The binder covers a surface of helices, loops and strands on a cytosolic fatty-acid binding protein domain from Mytilus. This surface mixes aliphatic and aromatic side chains with threonines and charged residues.

Target sequence: MAQFVGKWKTINSTRKNYEEYCSSSGIPKDLIDKYRDVVTVMDMKQDGDKWLITYDTGLGPPKSFTFILGQELVTKDFEGKGVKATATLSEDGIWTDKTSHEIMGYKETITTKRVEGNKMIASTTCGGVTMTYELEKQ

The binder is a 118-residue nanobody with this starting sequence: EVQLVESGGGLVQPGRSLTLSCAASGFTASSYYTGWYRQAPGKQRELVAAIEGSFITYADSVKGRFTISRDNAKNSIYLQMNSLRPEDTALYYCAALYISFLNMEVYWGQGTQVTVSS

The predicted pose of the binder on its target:
């Protein structure tokens, strides 16, 4: 559990299947190209049984979520639109989160994460298409 | 529910003008990247014009002829198309981009046909 704590920065050169993941979701080529080099910082903090996770892409306000593992979070974004999220952590150190957002019709995105030293190995699936990527601890 | 509804397409002669409208519901359009894309038969969907905050982008082929605008009170996005050419013939789509947690989703309208023919 503590191995996930910290700031993690995406390593864009490790992304696999980025273009297929984007195009399968209907994202046009100009936006695929525009966001290819965006780096996300994910800040994971633990306070007791609560996890605070903040995502910062530099393209808009950072987004934060508070989880209690195994409990569905039902909350709102800065526009007041619904967000649903659930996170679990397995005994062998696999973090799984499922998120859905009202503006997307609550279409579910599933991400798995595991820590290997200073790297986090991540896999994100939406609509049956999977992208994989790594993050580096800061 | 997020919806984008385009209108204003039609058949026009070269050199004429059209205004396309996109009515947005289920989100605040001014808070997101929104724009107009077009797809001609046999071609890929391409950017025409986009607005994100105060930044506006145009495709080179439409600069000086097309103007994108937004009416926040009506939650609507517009494309004023002047000096239309036959190569502007396409199905025109309104789009909104949502980015969260390395996830990108584009919402598309149904499209409105613009045909420029002499």
């Amino acid at each position: 559990m503590a191995q996930f704590v910290g700031k993690w920065k995406t390593i864009n050169s490790t992304r696999k299947n980025y273009e297929e993941y984007c195009s399968s979701s209907g994202i046009p080529k100009d936006l695929i190209d525009k966001y290819r080099d965006v780096v996300t910082v994910m800040d994971m903090k633990q306070d007791g049984d609560k996890w605070l996770i903040t995502y910062d892409t530099g393209l808009g306000p950072p987004k934060s979520f508070t989880f209690i593992l195994g409990q569905e979070l039902v909350t709102k974004d800065f526009e007041g639109k619904g967000v649903k999220a659930t996170a679990t952590l397995s005994e062998d150190g696999i973090w799984t989160d499922k998120t859905s957002h009202e503006i997307m019709g609550y279409k579910e995105t599933i991400t798995t994460k595991r820590v290997e030293g200073n790297k986090m190995i991540a896999s994100t699936t939406c609509g049956g298409v999977t992208m994989t990527y790594e993050l580096e601890k800061q | 529910e997020v919806q984008l509804v385009e209108s204003g397409g039609g058949l026009v002669q070269p050199g004429r003008s059209l205004t396309l409208s996109c009515a947005a519901s289920g989100f605040t359009a001014s808070s997101y990247y929104t724009g107009w894309y077009r797809q001609a038969p046999g071609k890929q969907r391409e950017l025409v014009a986009a607005i994100e905050g105060s930044f506006i982008t145009y495709a080179d082929s439409v600069k000086g002829r097309f103007t994108i605008s937004r009416d926040n009170a009506k939650n609507s996005i517009y494309l004023q198309m002047n000096s239309l050419r036959p190569e502007d013939t396409a199905l025109y789509y309104c789009a909104a981009l949502y980015i969260s947690f390395l996830n990108m989703e584009v919402y598309w309208g149904q499209g409105t046909q613009v045909t420029v023919s002499s």

Residues are numbered sequentially along each chain, without an antibody numbering scheme. The binder's third complementarity-determining region, CDR3, supplies most of the starting interface, reaching target residues such as helical Y21 and Y35, strand residue Y55 and loop residue I103. All structures and binding effects here are computed predictions, not experimental findings. Each mutant is built from and compared with the reference, the best design so far.

## Mutant 1: G26E and M104E

The predicted effect of G26E with M104E on binding is strongly negative. Binder G26, in CDR1, only grazes target K81, whereas binder M104, in CDR3, rests against target Y18, C22, I27 and Y35. The mutant yields no reliable pose. A carboxylate in that largely hydrophobic patch is a plausible cause, although the edits are not tested separately.

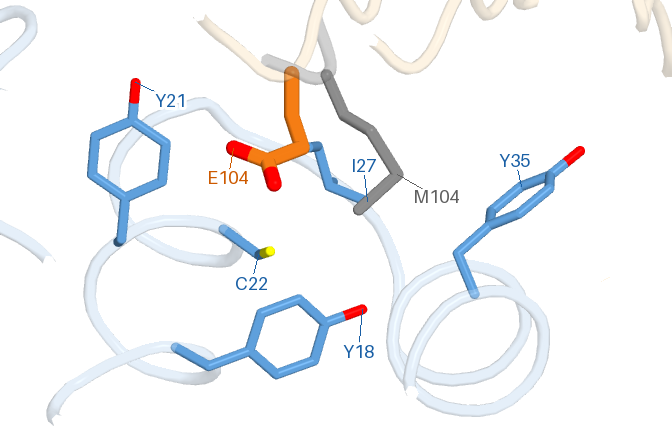
M104E is overlaid on the reference pose near target Y18, C22, I27 and Y35, with the old side chain gray, the new one orange and target residues blue. These views use one predicted model apiece and draw its polar contacts as dashes; the text counts only contacts that most of the models share.

## Mutant 2: L97Y and N103D

Per the model, L97Y with N103D probably lowers affinity sharply. In the reference CDR3, L97 touches target L31 and Y35, and N103 hydrogen-bonds to target Y21 and T109. The mutant cannot be placed with confidence. Tyrosine may crowd its neighbours, or aspartate may suit the site poorly because it adds charge and removes a hydrogen-bond donor.

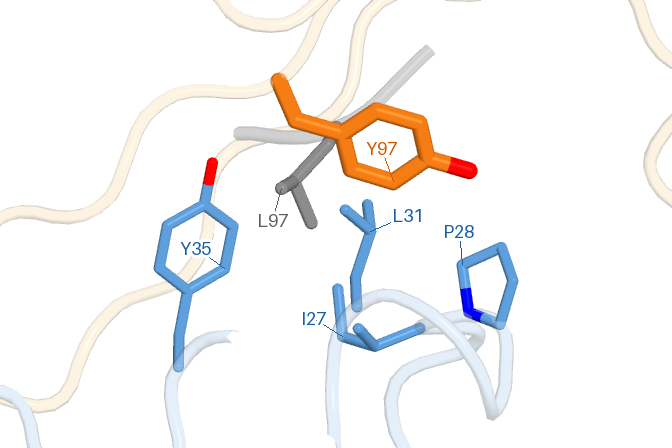
L97Y is shown with target I27, P28, L31 and Y35.

## Mutant 3: L102I

Assessed for binding, the L102I mutant is predicted to hold the target about as strongly as the reference. This CDR3 side chain trades target T40 and Y133 for Y55 and T109, apparently one hydrophobic fit for another of similar worth. The starting design remains the reference.

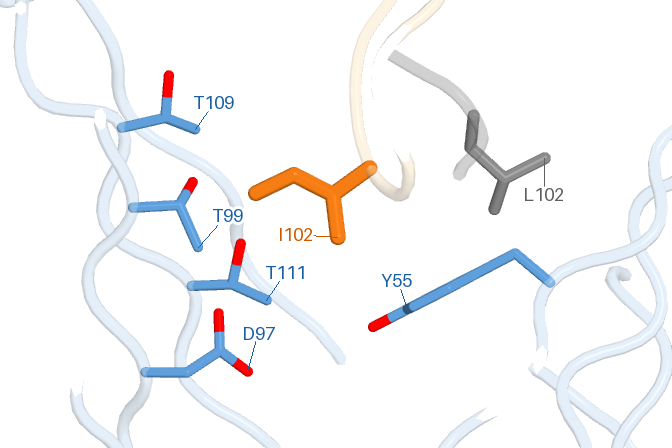
L102I is shown near target Y55 and T109, with the old binder overlaid on the new pose.

## Mutant 4: F101R and M104D

Put simply, F101R with M104D is expected to make the binder stick far less tightly. Binder F101 lies against the aromatic target strand residues Y55 and F65, and binder M104 occupies the patch around target I27. With both charged, no dependable pose emerges, perhaps because these surfaces cannot compensate for stripping water from a charge.

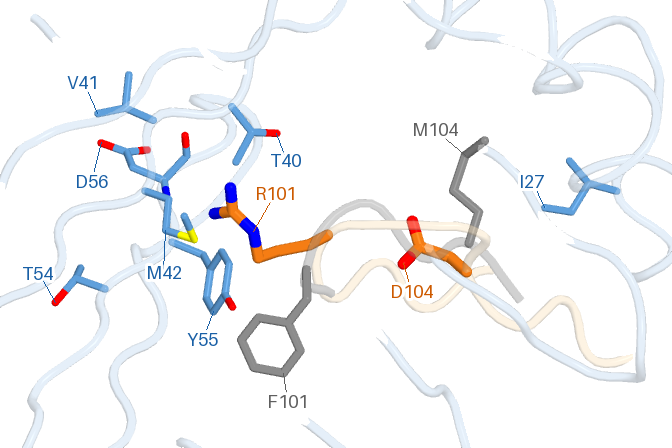
F101R and M104D are overlaid on the reference pose near target I27, T40 and Y55.

## Mutant 5: Y107F

The Y107F mutant, modelled in complex with the target, is seemingly a stronger binder. Binder Y107, at the end of CDR3, contacts target I103 and M104 and hydrogen-bonds to their backbone. Phenylalanine lacks the hydroxyl and merely brushes I103, so local contacts do not explain the gain. CDR3 may settle differently: binder Y98 gains a hydrogen bond to target D77 and binder L102 reaches target Y55, though some packing on target Y18 and Y35 is lost. Y107F is carried forward.

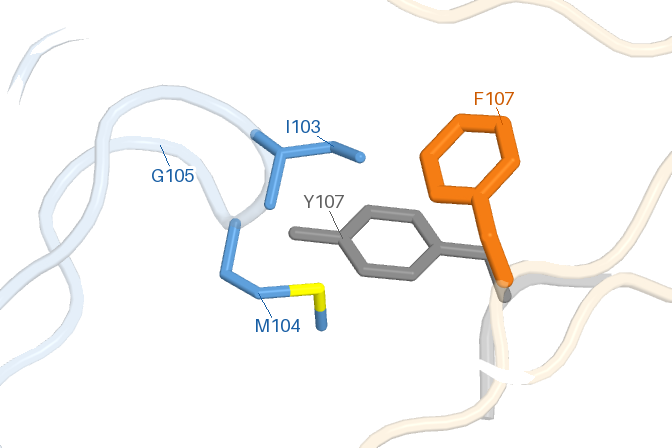
Y107F is shown with target I103, M104 and G105.

## Mutant 6: F101I and M104D

When F101I and M104D are introduced into the reference, predicted binding is greatly weakened. Beforehand, binder F101 contacts target Y55, F65 and T99, and binder M104 contacts target I27 and Y35. Afterwards, there is no credible pose. Position 101 stays hydrophobic this time, which casts suspicion on the aspartate, although losing the ring may also matter.

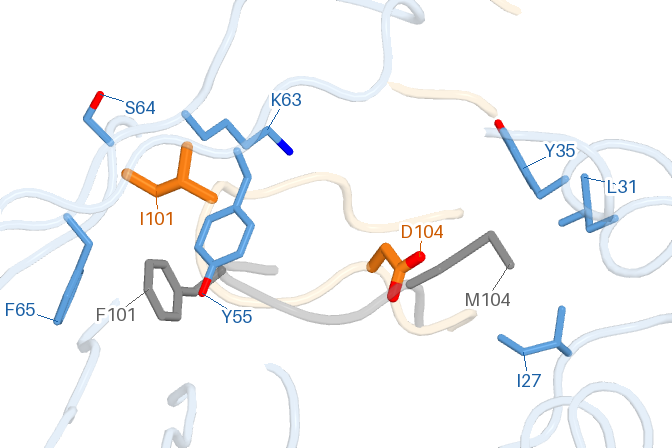
F101I and M104D are overlaid on the reference pose near target I27, Y35, Y55 and F65.

## Mutant 7: F101G, M104N and V106S

The computed effect of F101G, M104N and V106S on binding is negative. The pose shifts, with binder G101 only skimming the target and binder N104 keeping target I27 but losing Y35. Binder position 106, in CDR3, exchanges packing on target I27 and P28 for hydrogen bonds to the backbone of target S25 and G26. The lost hydrophobic contact presumably outweighs those bonds, and the reference stands.

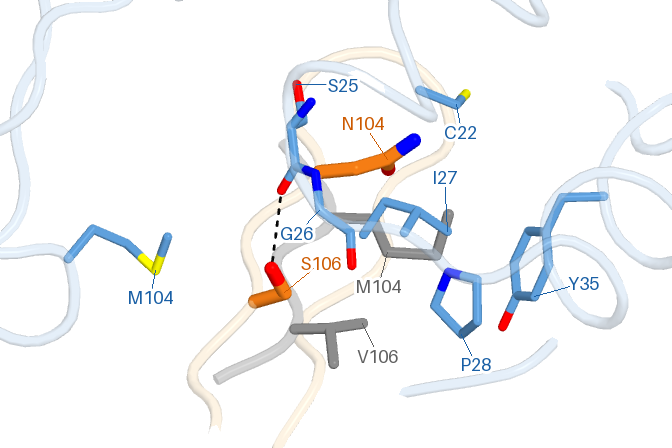
V106S and M104N are shown with target S25, G26, I27, P28 and Y35.

## Mutant 8: E105Q and V106S

Per the model, E105Q with V106S probably boosts affinity. Binder Q105 keeps the glutamate's contact with target M104 and hydrogen-bonds to target K107. The pose again shifts, and binder S106 bonds to the backbone of target S25 and G26, using a hydroxyl that valine lacks. Neither edit is isolated, but the result suggests that mutant 7 suffered from its edits at 101 or 104. Q105 and S106 join the reference.

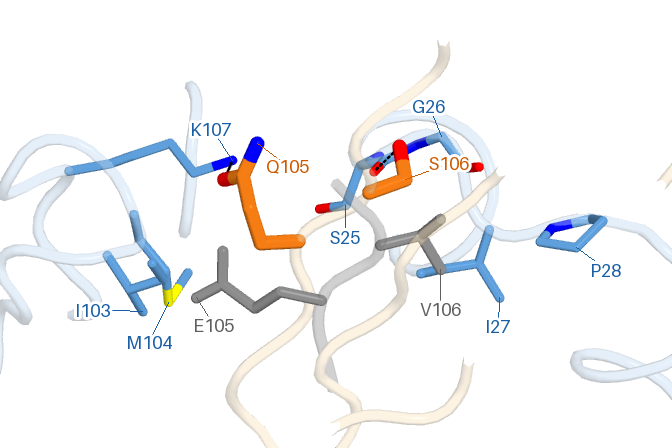
V106S and E105Q are shown with target S25, G26, M104 and K107.

## Mutant 9: M104L

The M104L mutant is predicted to bind less strongly than the reference. The binder's methionine touches target Y21, C22 and I27, while leucine misses Y21. Hydrogen bonds from binder T28 to target E79 and from binder N103 to target T109 also disappear. Hydrophobicity alone seems insufficient here, and methionine's longer, unbranched chain may fit better. Methionine stays.

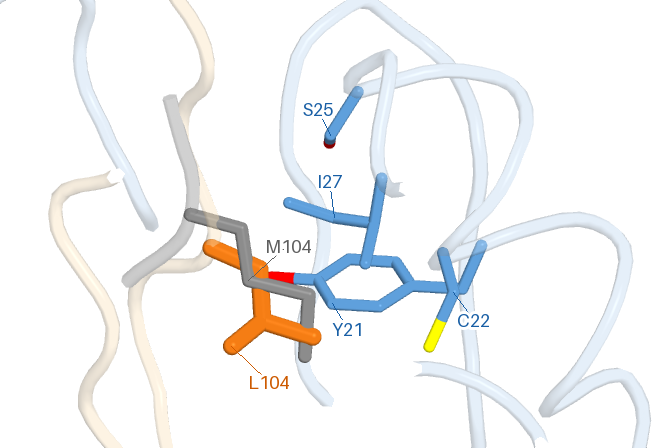
M104L is shown with target Y21, C22, S25 and I27.

## Mutant 10: L97F, I99Y and Q105A

In short, L97F, I99Y and Q105A are expected to make the binder stick more tightly. Where binder L97 touches target P28, the broader phenylalanine spans I27, P28 and L31. Binder Y99 keeps target Y35 and trades I27 and L31 for T57 and L59. Binder A105 makes little contact and gives up the bond to target K107. Wider aromatic packing may account for the shared gain, and all three CDR3 edits are carried forward.

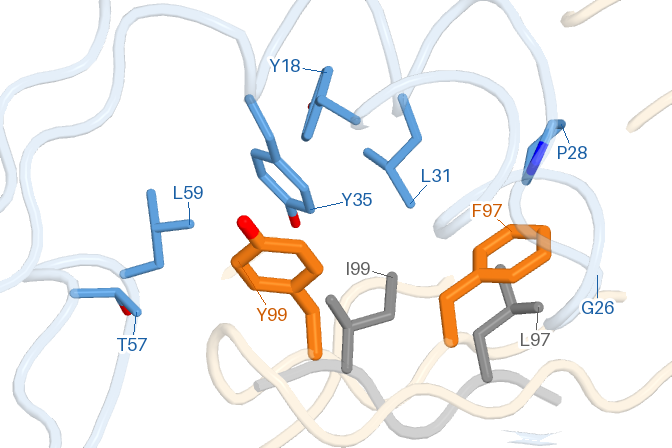
I99Y and L97F are shown with target P28, L31, Y35, T57 and L59.

## Mutant 11: F55D, Y99I and L102T

Modelled with the target, the mutant carrying F55D, Y99I and L102T appears to be a stronger binder. Binder F55, in CDR2, has no consistent partner, but aspartate forms a salt bridge with K34 on a target helix. Restored binder I99 lies against target I27 and Y35. Binder T102 keeps its backbone hydrogen bond to target Y21 and its contacts with T124 and Y133, while its packing moves from Y55 to Y21. The charge pair is a possible explanation, though it is not isolated. All three edits enter the reference.

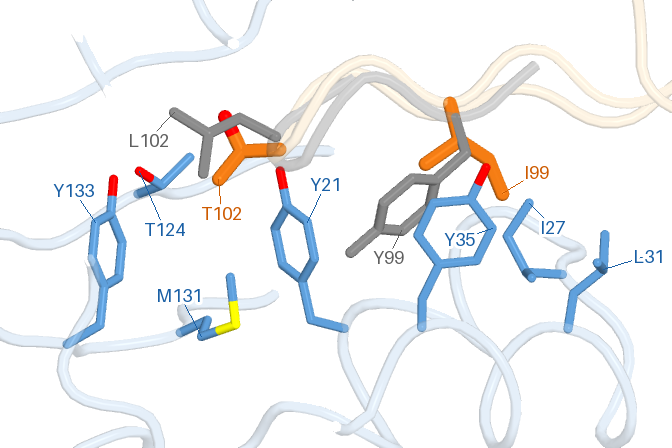
L102T and Y99I are shown with target Y21, I27, Y35, T124 and Y133.

## Mutant 12: S106G

When S106G is introduced, predicted binding is left essentially unchanged. The serine's hydrogen bond to target G26 gives way to a backbone-to-backbone bond with target S25, and binder W108 now bonds to the target G26 backbone. These replacements may offset the losses, which include the salt bridge from binder D55. The reference keeps serine.

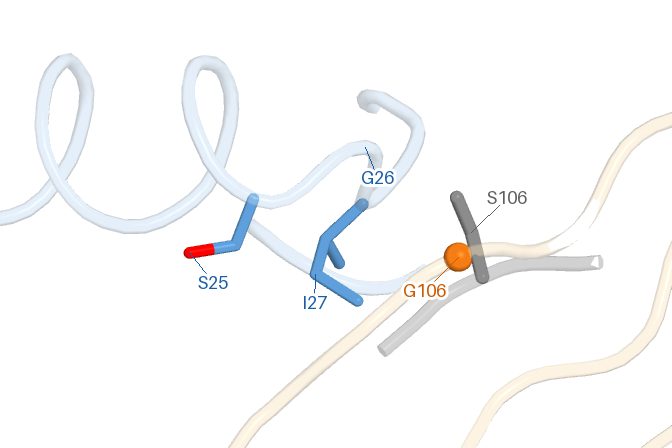
S106G is shown with target S25, G26 and I27.

## Mutant 13: T102R and A105S

The modelled effect of T102R with A105S on binding is negative. Binder R102 gains a salt bridge with target D97 and a hydrogen bond to T111, but also approaches the positively charged target K113. Binder S105 touches target M104 just as alanine does, and binder D55 loses its salt bridge. Repulsion and the cost of accommodating arginine may exceed the value of its new bonds. Neither edit is kept.

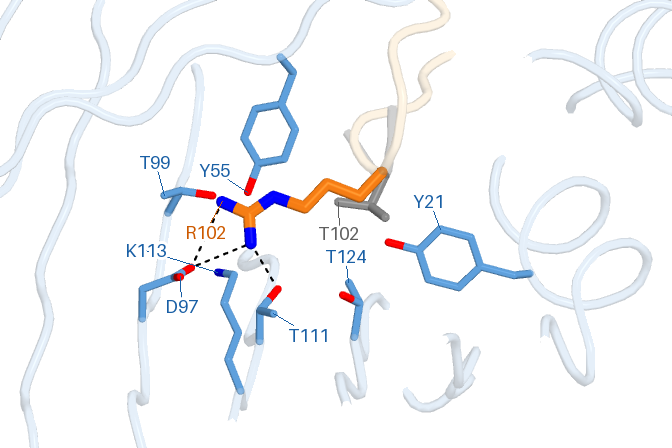
T102R is shown with target Y21, Y55, D97, T111 and K113.

## Mutant 14: T102L, N103I and F107Y

Per the model, T102L, N103I and F107Y together probably lower affinity. Binder L102 shifts its packing from target Y21 back to Y55. Binder I103 contacts target F65, M104 and T109 but cannot make asparagine's hydrogen bond to T109. Binder Y107 regains a bond to the backbone of target I103. Mutant 5 makes that tyrosine a likely contributor, though the other edits may share the cost. The reference is unchanged.

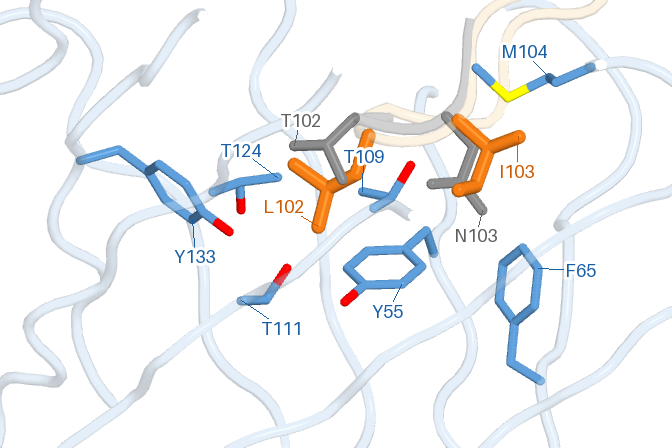
T102L and N103I are shown with target Y55, F65, M104, T109 and Y133.

## Mutant 15: N103F, M104R and S106L

The mutant combining N103F, M104R and S106L is computed to bind far less strongly than the reference. Binder F103 rests on target H101, I103 and M104 without bonding to T109. Binder R104 loses target C22 and brings a charge beside Y21 and I27. Binder L106 touches target S25, G26 and I27 but forfeits the hydrogen bond to their backbone. The likely mismatch is that nonpolar groups replace hydrogen-bonding ones while a charge enters a hydrophobic patch. None of these edits is retained.

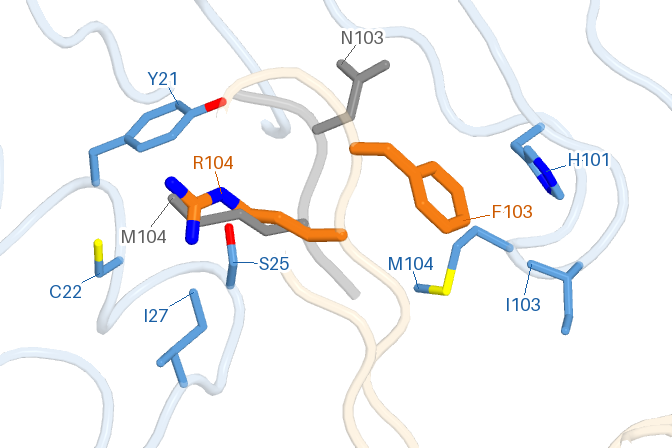
M104R and N103F are shown with target Y21, C22, I27, H101, I103 and M104.

## What the target wants from a binder

The best design is mutant 11, which has a confidently modelled interface and is predicted to bind far better than the start. Its net edits are F55D, L97F, L102T, E105A, V106S and Y107F.

Its sequence is: EVQLVESGGGLVQPGRSLTLSCAASGFTASSYYTGWYRQAPGKQRELVAAIEGSDITYADSVKGRFTISRDNAKNSIYLQMNSLRPEDTALYYCAAFYISFTNMASFWGQGTQVTVSS

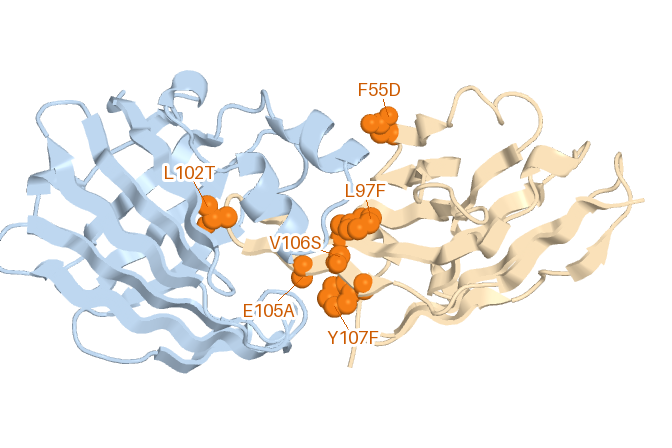
The whole final complex is shown with the target pale blue, the binder pale orange and the side chains that differ from the start as orange spheres.

The predictions favor a largely hydrophobic CDR3. Binder M104 suits the patch of target Y21, C22 and I27, where even leucine does worse. Binder F97 covers target P28 and L31, isoleucine or tyrosine at 99 meets target Y35, and binder F101 lies on the strands around target Y55. Beside target I103, the binder retains Y98, and phenylalanine is preferred to tyrosine at 107.

The favored polar residues have definite partners: binder N103 with target T109, binder E52 and D55 with target K34, and framework Y37 with target D30. Binder position 106 accepts serine or glycine against the target backbone, 105 tolerates alanine, and 102 accommodates modest uncharged side chains. Many of these preferences rest on combined edits or on contacts alone, so they remain tentative.

The predictions argue against charge at binder position 104, which appears only in mutants that fare far worse. Less firmly, they disfavor losing the ring at 101, placing arginine at 102 and replacing asparagine at 103.